Tuning an antibody against a Zobellviridae coil-containing protein

The starting design is an antibody Fv with a heavy chain (HC) and a light chain (LC). Its target is a coil-containing protein, or possibly one domain of it, from unclassified Zobellviridae. All structures here are computer models, and every outcome is predicted from them rather than measured.

Target: MSISKSKIQKLVVVKRDLTRLEATKAALGVNKSYNRDKDIHLISEALIAAINERKELYWKLCEEVYNA

Starting design: VH: EVQLQQSGAELVRPGALVKLSCKASGFSITSNPIHWVKQRPEQGLEWIGWINPRRRIKIYDPRFRGKASITADTSSNTAYLQLSSLTSEDAAVYYCATTDDFDANVLAYWGQGTTLTVSA VL: DIQMTQSPSSLFASLGGKVTITCKASQDIFQNVAWFQHKPGKGPRLLIHYASTLQPGIPSRFSGSGSGRDYSFSISNLEPEDIATYYCLQFDLLRTFGGGTKLEIK

Numbering is sequential along each chain. Residues marked HC or LC are the binder's, and all others are the target's.

The Fv sits across two helical stretches. HC CDR-H1 and CDR-H2 gather around Trp59, with HC Arg55 forming a salt bridge to Glu56. The LC faces Lys15, Arg16 and Thr19, and CDR-H3 reaches both stretches. Each round is compared with the best design so far, the incumbent.

1. Problem: What follows from HC Ala104 to Pro in CDR-H3, together with LC Gln31 to Ile in CDR-L1? Solution: Computed binding goes up, and both substitutions are kept. HC Ala104 only grazes Glu22, whereas the proline rests against Lys55, Tyr58 and Trp59. LC Gln31 has no lasting contact, but the isoleucine meets Thr19. Added nonpolar contact may explain the gain, though neither substitution can be credited separately.

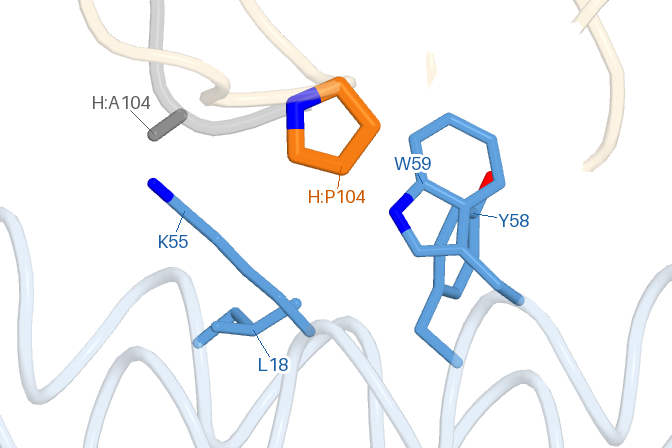
HC Ala104 to Pro near Lys55, Tyr58 and Trp59, with the old side chain gray, the new one orange and target residues blue. The close-ups each come from a single predicted structure, whose polar contacts are dashed; the text counts only contacts that most of the models share.

2. Problem: How does the design respond to HC Arg54 to Leu in CDR-H2, plus HC Phe102 to Leu in CDR-H3? Solution: Computed binding holds about level, so the incumbent stays. HC Leu54 gives up the arginine's salt bridge to Glu56. HC Leu102 keeps the hydrogen bond to Lys55, which runs through the backbone. The contacts do not show why the lost bridge has no apparent cost.

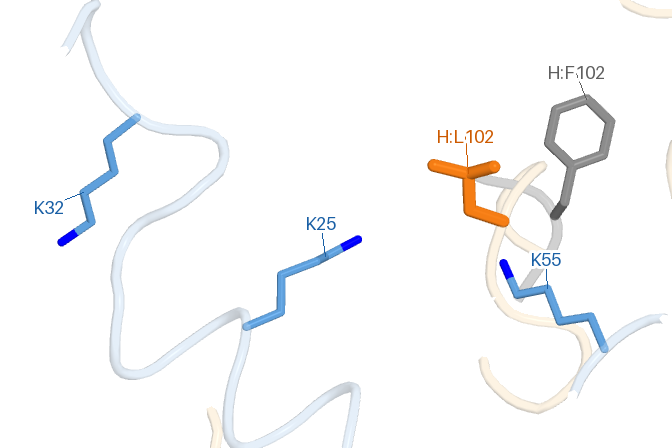
HC Phe102 to Leu, shown with Lys25, Lys32 and Lys55.

3. Problem: What does LC Asn32 to Val do in CDR-L1? Solution: Computed binding goes down, and the valine is dropped. It still touches Thr19 but cannot make the asparagine's hydrogen bond. The pose shifts, and HC contacts with Tyr58, Trp59 and Cys62 are lost. That bond may help position the whole Fv.

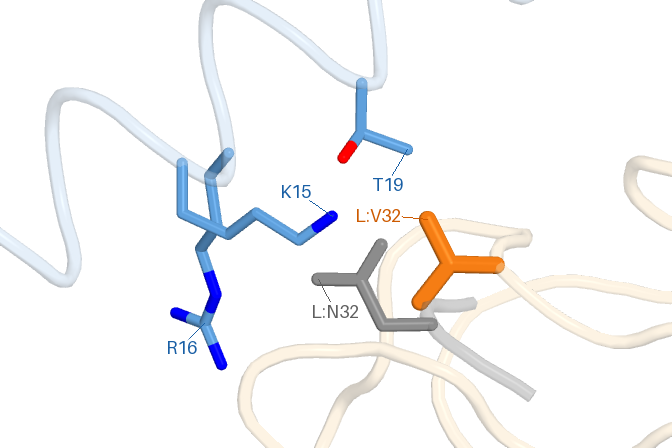
LC Asn32 to Val beside Lys15, Arg16 and Thr19.

4. Problem: What happens with LC Ile31 to Val? Solution: The incumbent stays, as computed binding goes down. One carbon shorter, valine only brushes Thr19, and LC Tyr50 loses contact with Glu22. Isoleucine's extra reach appears to matter.

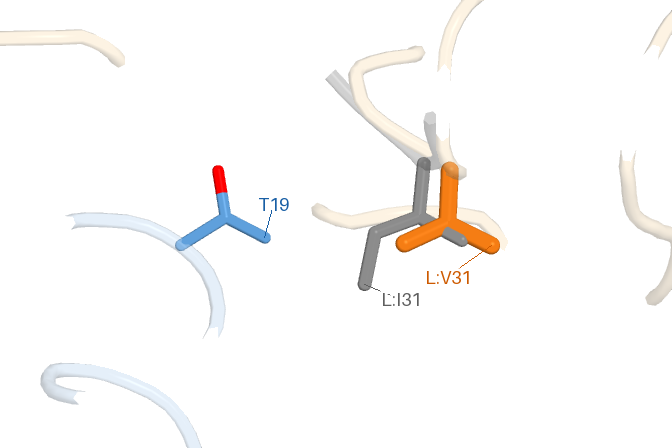
LC Ile31 to Val next to Thr19.

5. Problem: How does HC Asn105 to Asp fare in CDR-H3? Solution: Computed binding goes up, making this the incumbent. The asparagine skims Lys15, Leu18 and Thr19, while the aspartate settles against Lys15 and forms a salt bridge. The two side chains are nearly the same shape, so the added negative charge is the likely cause.

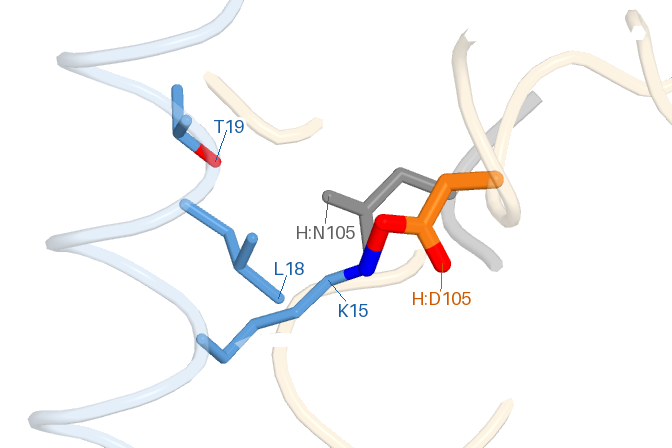
HC Asn105 to Asp with Lys15, Leu18 and Thr19.

6. Problem: What comes of LC Phe30 to His in CDR-L1, with LC Leu94 to Lys in CDR-L3? Solution: Computed binding goes down sharply, and both are discarded. LC Phe30 spans Arg16, Thr19 and Arg20, but histidine holds only Arg16, albeit with a hydrogen bond. LC Lys94 touches Tyr66 as the leucine does. Reduced coverage of the helix is a plausible cause, though the lysine may share the blame.

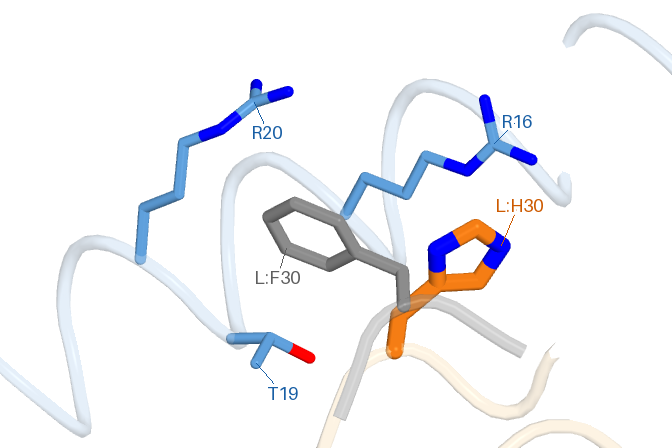
LC Phe30 to His facing Arg16, Thr19 and Arg20.

7. Problem: What is the effect of LC Asp92 to Leu and LC Leu93 to Val, both in CDR-L3? Solution: Computed binding hardly moves, and neither is kept. LC Leu92 exchanges the salt bridge to Arg16 for contact with Val12 and Lys15. At LC position 93, the partner switches from Ile8 to Tyr66. Gains and losses seem to cancel.

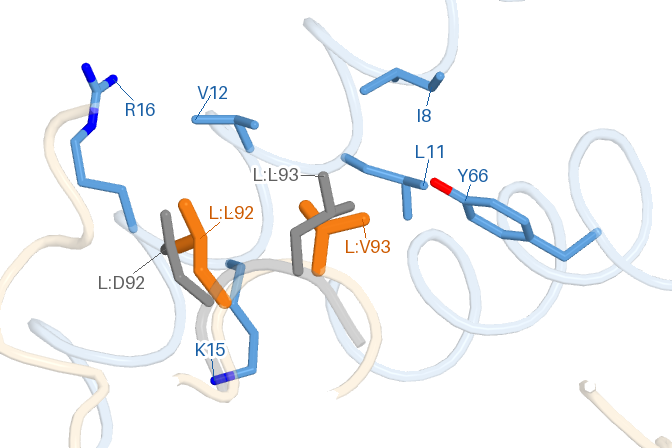
LC Asp92 to Leu and LC Leu93 to Val amid Ile8, Val12, Lys15, Arg16 and Tyr66.

8. Problem: Where does LC Phe30 to Gln lead? Solution: Computed binding goes down steeply, so the phenylalanine stays. The variant has no reliable pose from which to read contacts. A flexible, polar side chain probably cannot replace the broad ring lying over Arg16, Thr19 and Arg20.

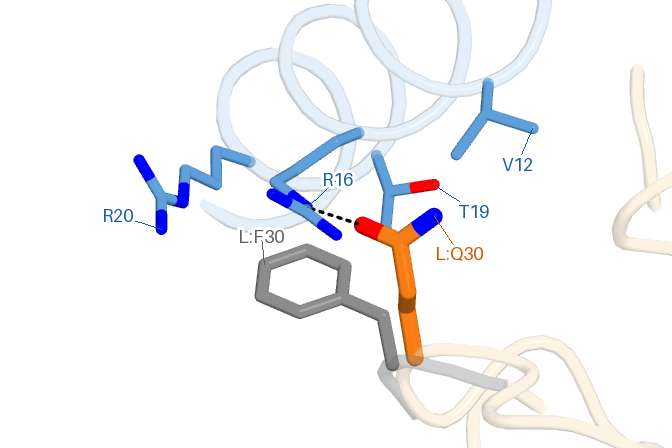
LC Phe30 to Gln with Val12, Arg16, Thr19 and Arg20.

9. Problem: What does HC Ile57 to Tyr bring to CDR-H2? Solution: Computed binding goes down, and the incumbent stands. Isoleucine lies against Trp59 and Glu63, whereas tyrosine meets Cys62 and Tyr66 instead. HC Trp50 also loses Tyr58. The larger ring seems to fit poorly beside Trp59.

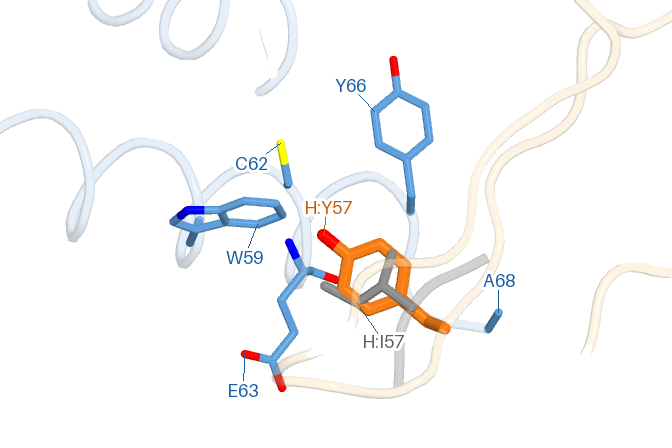
HC Ile57 to Tyr near Trp59, Cys62, Glu63 and Tyr66.

10. Problem: How do HC Asn52 to His in CDR-H2 and HC Asp103 to Thr in CDR-H3 fare together? Solution: Computed binding is about the same, and the pair is set aside. Histidine keeps the asparagine's contact with Trp59. HC Asp103 sits against the similarly charged Glu22, while threonine has no regular partner. Relieving that repulsion might be expected to help, but the pair shows no net benefit.

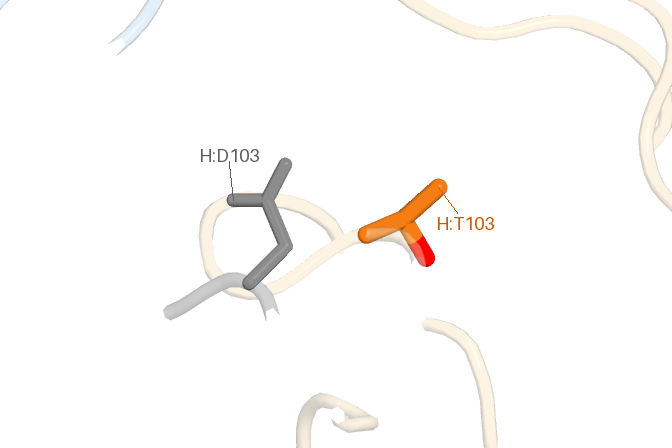
HC Asp103 to Thr, with no target residue close enough to draw.

11. Problem: What results from LC Asp92 to Ile? Solution: The incumbent remains, with computed binding essentially unchanged. Like leucine in round 7, isoleucine trades the Arg16 salt bridge for Val12 and Lys15, while some HC contacts with Tyr58 and Trp59 disappear. This position apparently accepts either charge pairing or nonpolar contact.

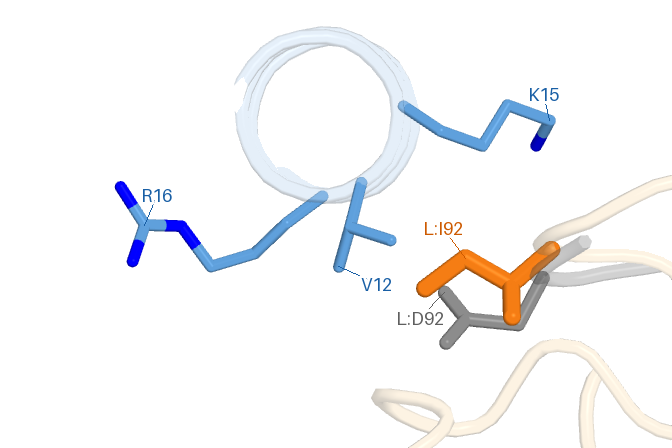
LC Asp92 to Ile beside Val12, Lys15 and Arg16.

12. Problem: What happens with LC Phe30 to Arg? Solution: Computed binding goes down by a wide margin, and the arginine is rejected. No dependable pose emerges. A positive charge near Arg16 and Arg20 may be repelled, but neutral glutamine also fares badly, so losing the phenyl ring is the likelier shared cause.

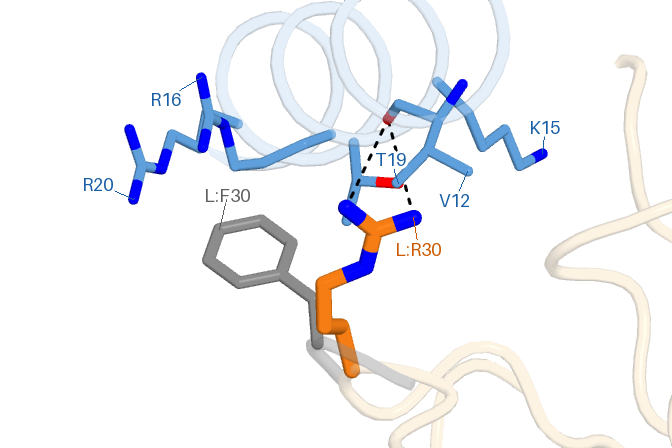
LC Phe30 to Arg with Lys15, Arg16, Thr19 and Arg20.

13. Problem: What follows from HC Arg55 to Leu in CDR-H2, combined with LC Asn32 to Trp? Solution: Computed binding goes down heavily, and neither carries forward. The pose is too uncertain to interpret. HC Arg55 ordinarily pairs with Glu56 and leans on Trp59, and LC Asn32 hydrogen-bonds to Thr19. Leucine cannot form that salt bridge and tryptophan may crowd the helix, so either could be responsible.

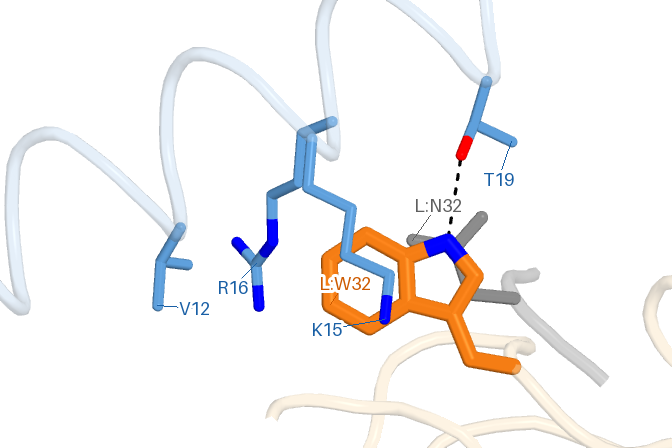
LC Asn32 to Trp with Val12, Lys15, Arg16 and Thr19.

14. Problem: How does the design respond to HC Asn52 to Lys? Solution: Computed binding stays roughly level, leaving the incumbent in place. Lysine touches Trp59 as asparagine does, although HC Pro33 loses its contact there. The position seems to tolerate this longer side chain without profiting from it.

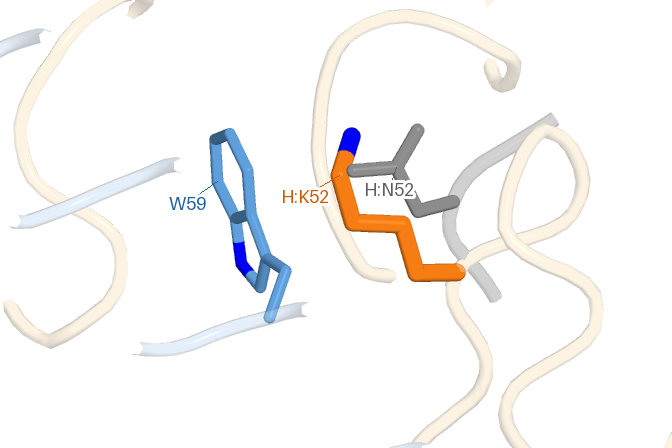
HC Asn52 to Lys next to Trp59.

15. Problem: What does HC Asp103 to Thr do alone? Solution: Computed binding goes up, and the threonine is kept. It makes no stable contact but removes a negative charge beside Glu22. HC Pro104 now meets Glu22, HC Phe102 meets Ala26, and LC Tyr50 meets Ala23. Less repulsion probably lets these loops settle against the helix. In round 10, HC His52 may have masked the benefit.

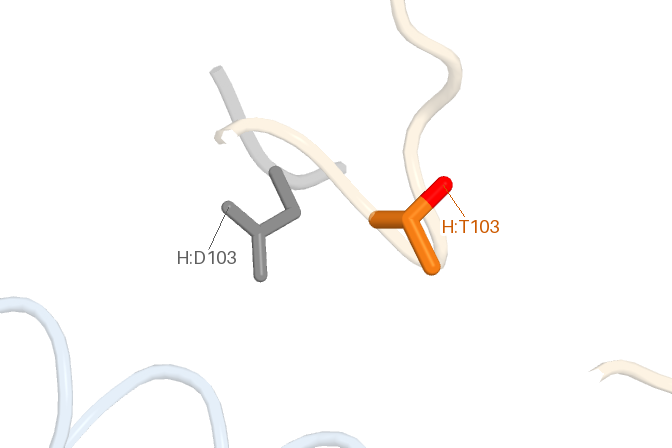
HC Asp103 to Thr, with no target residue within drawing range.

The best design is that of round 15, combining HC Asp103 to Thr, HC Ala104 to Pro, HC Asn105 to Asp and LC Gln31 to Ile. Its computed binding is far above the starting design's, and its modelled interface is moderately confident.

Final design: VH: EVQLQQSGAELVRPGALVKLSCKASGFSITSNPIHWVKQRPEQGLEWIGWINPRRRIKIYDPRFRGKASITADTSSNTAYLQLSSLTSEDAAVYYCATTDDFTPDVLAYWGQGTTLTVSA VL: DIQMTQSPSSLFASLGGKVTITCKASQDIFINVAWFQHKPGKGPRLLIHYASTLQPGIPSRFSGSGSGRDYSFSISNLEPEDIATYYCLQFDLLRTFGGGTKLEIK

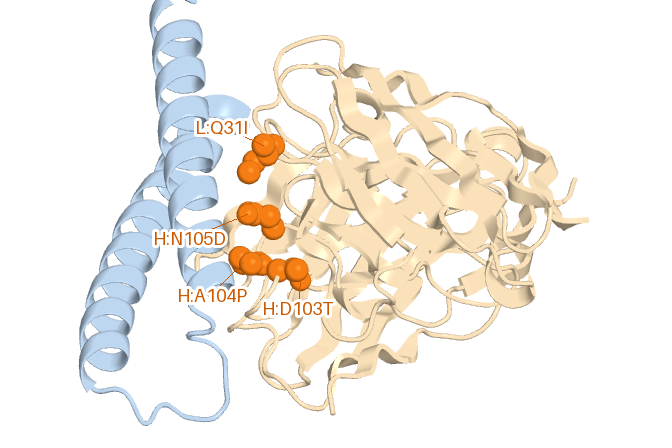
The final complex, with the target pale blue, the binder pale orange and side chains that differ from the start as orange spheres.

What does this target want? Along the Arg16, Thr19 and Arg20 surface, the predictions favor a nonpolar ring at LC Phe30, the reach of LC Ile31 and a small hydrogen-bonding side chain at LC Asn32. In CDR-H3, they favor a negative HC Asp105 opposite Lys15 and a neutral HC Thr103 in place of an acid near Glu22, with HC Pro104 between them, though the proline is never tested alone. Around Trp59, they favor the aliphatic HC Ile57, and every incumbent retains HC Trp50 and the salt bridge from HC Arg55 to Glu56. HC position 52 and LC position 92 look more forgiving. The predictions argue against polar or charged replacements for LC Phe30, valine at LC position 31 or 32, tyrosine at HC position 57, and aspartate at HC position 103.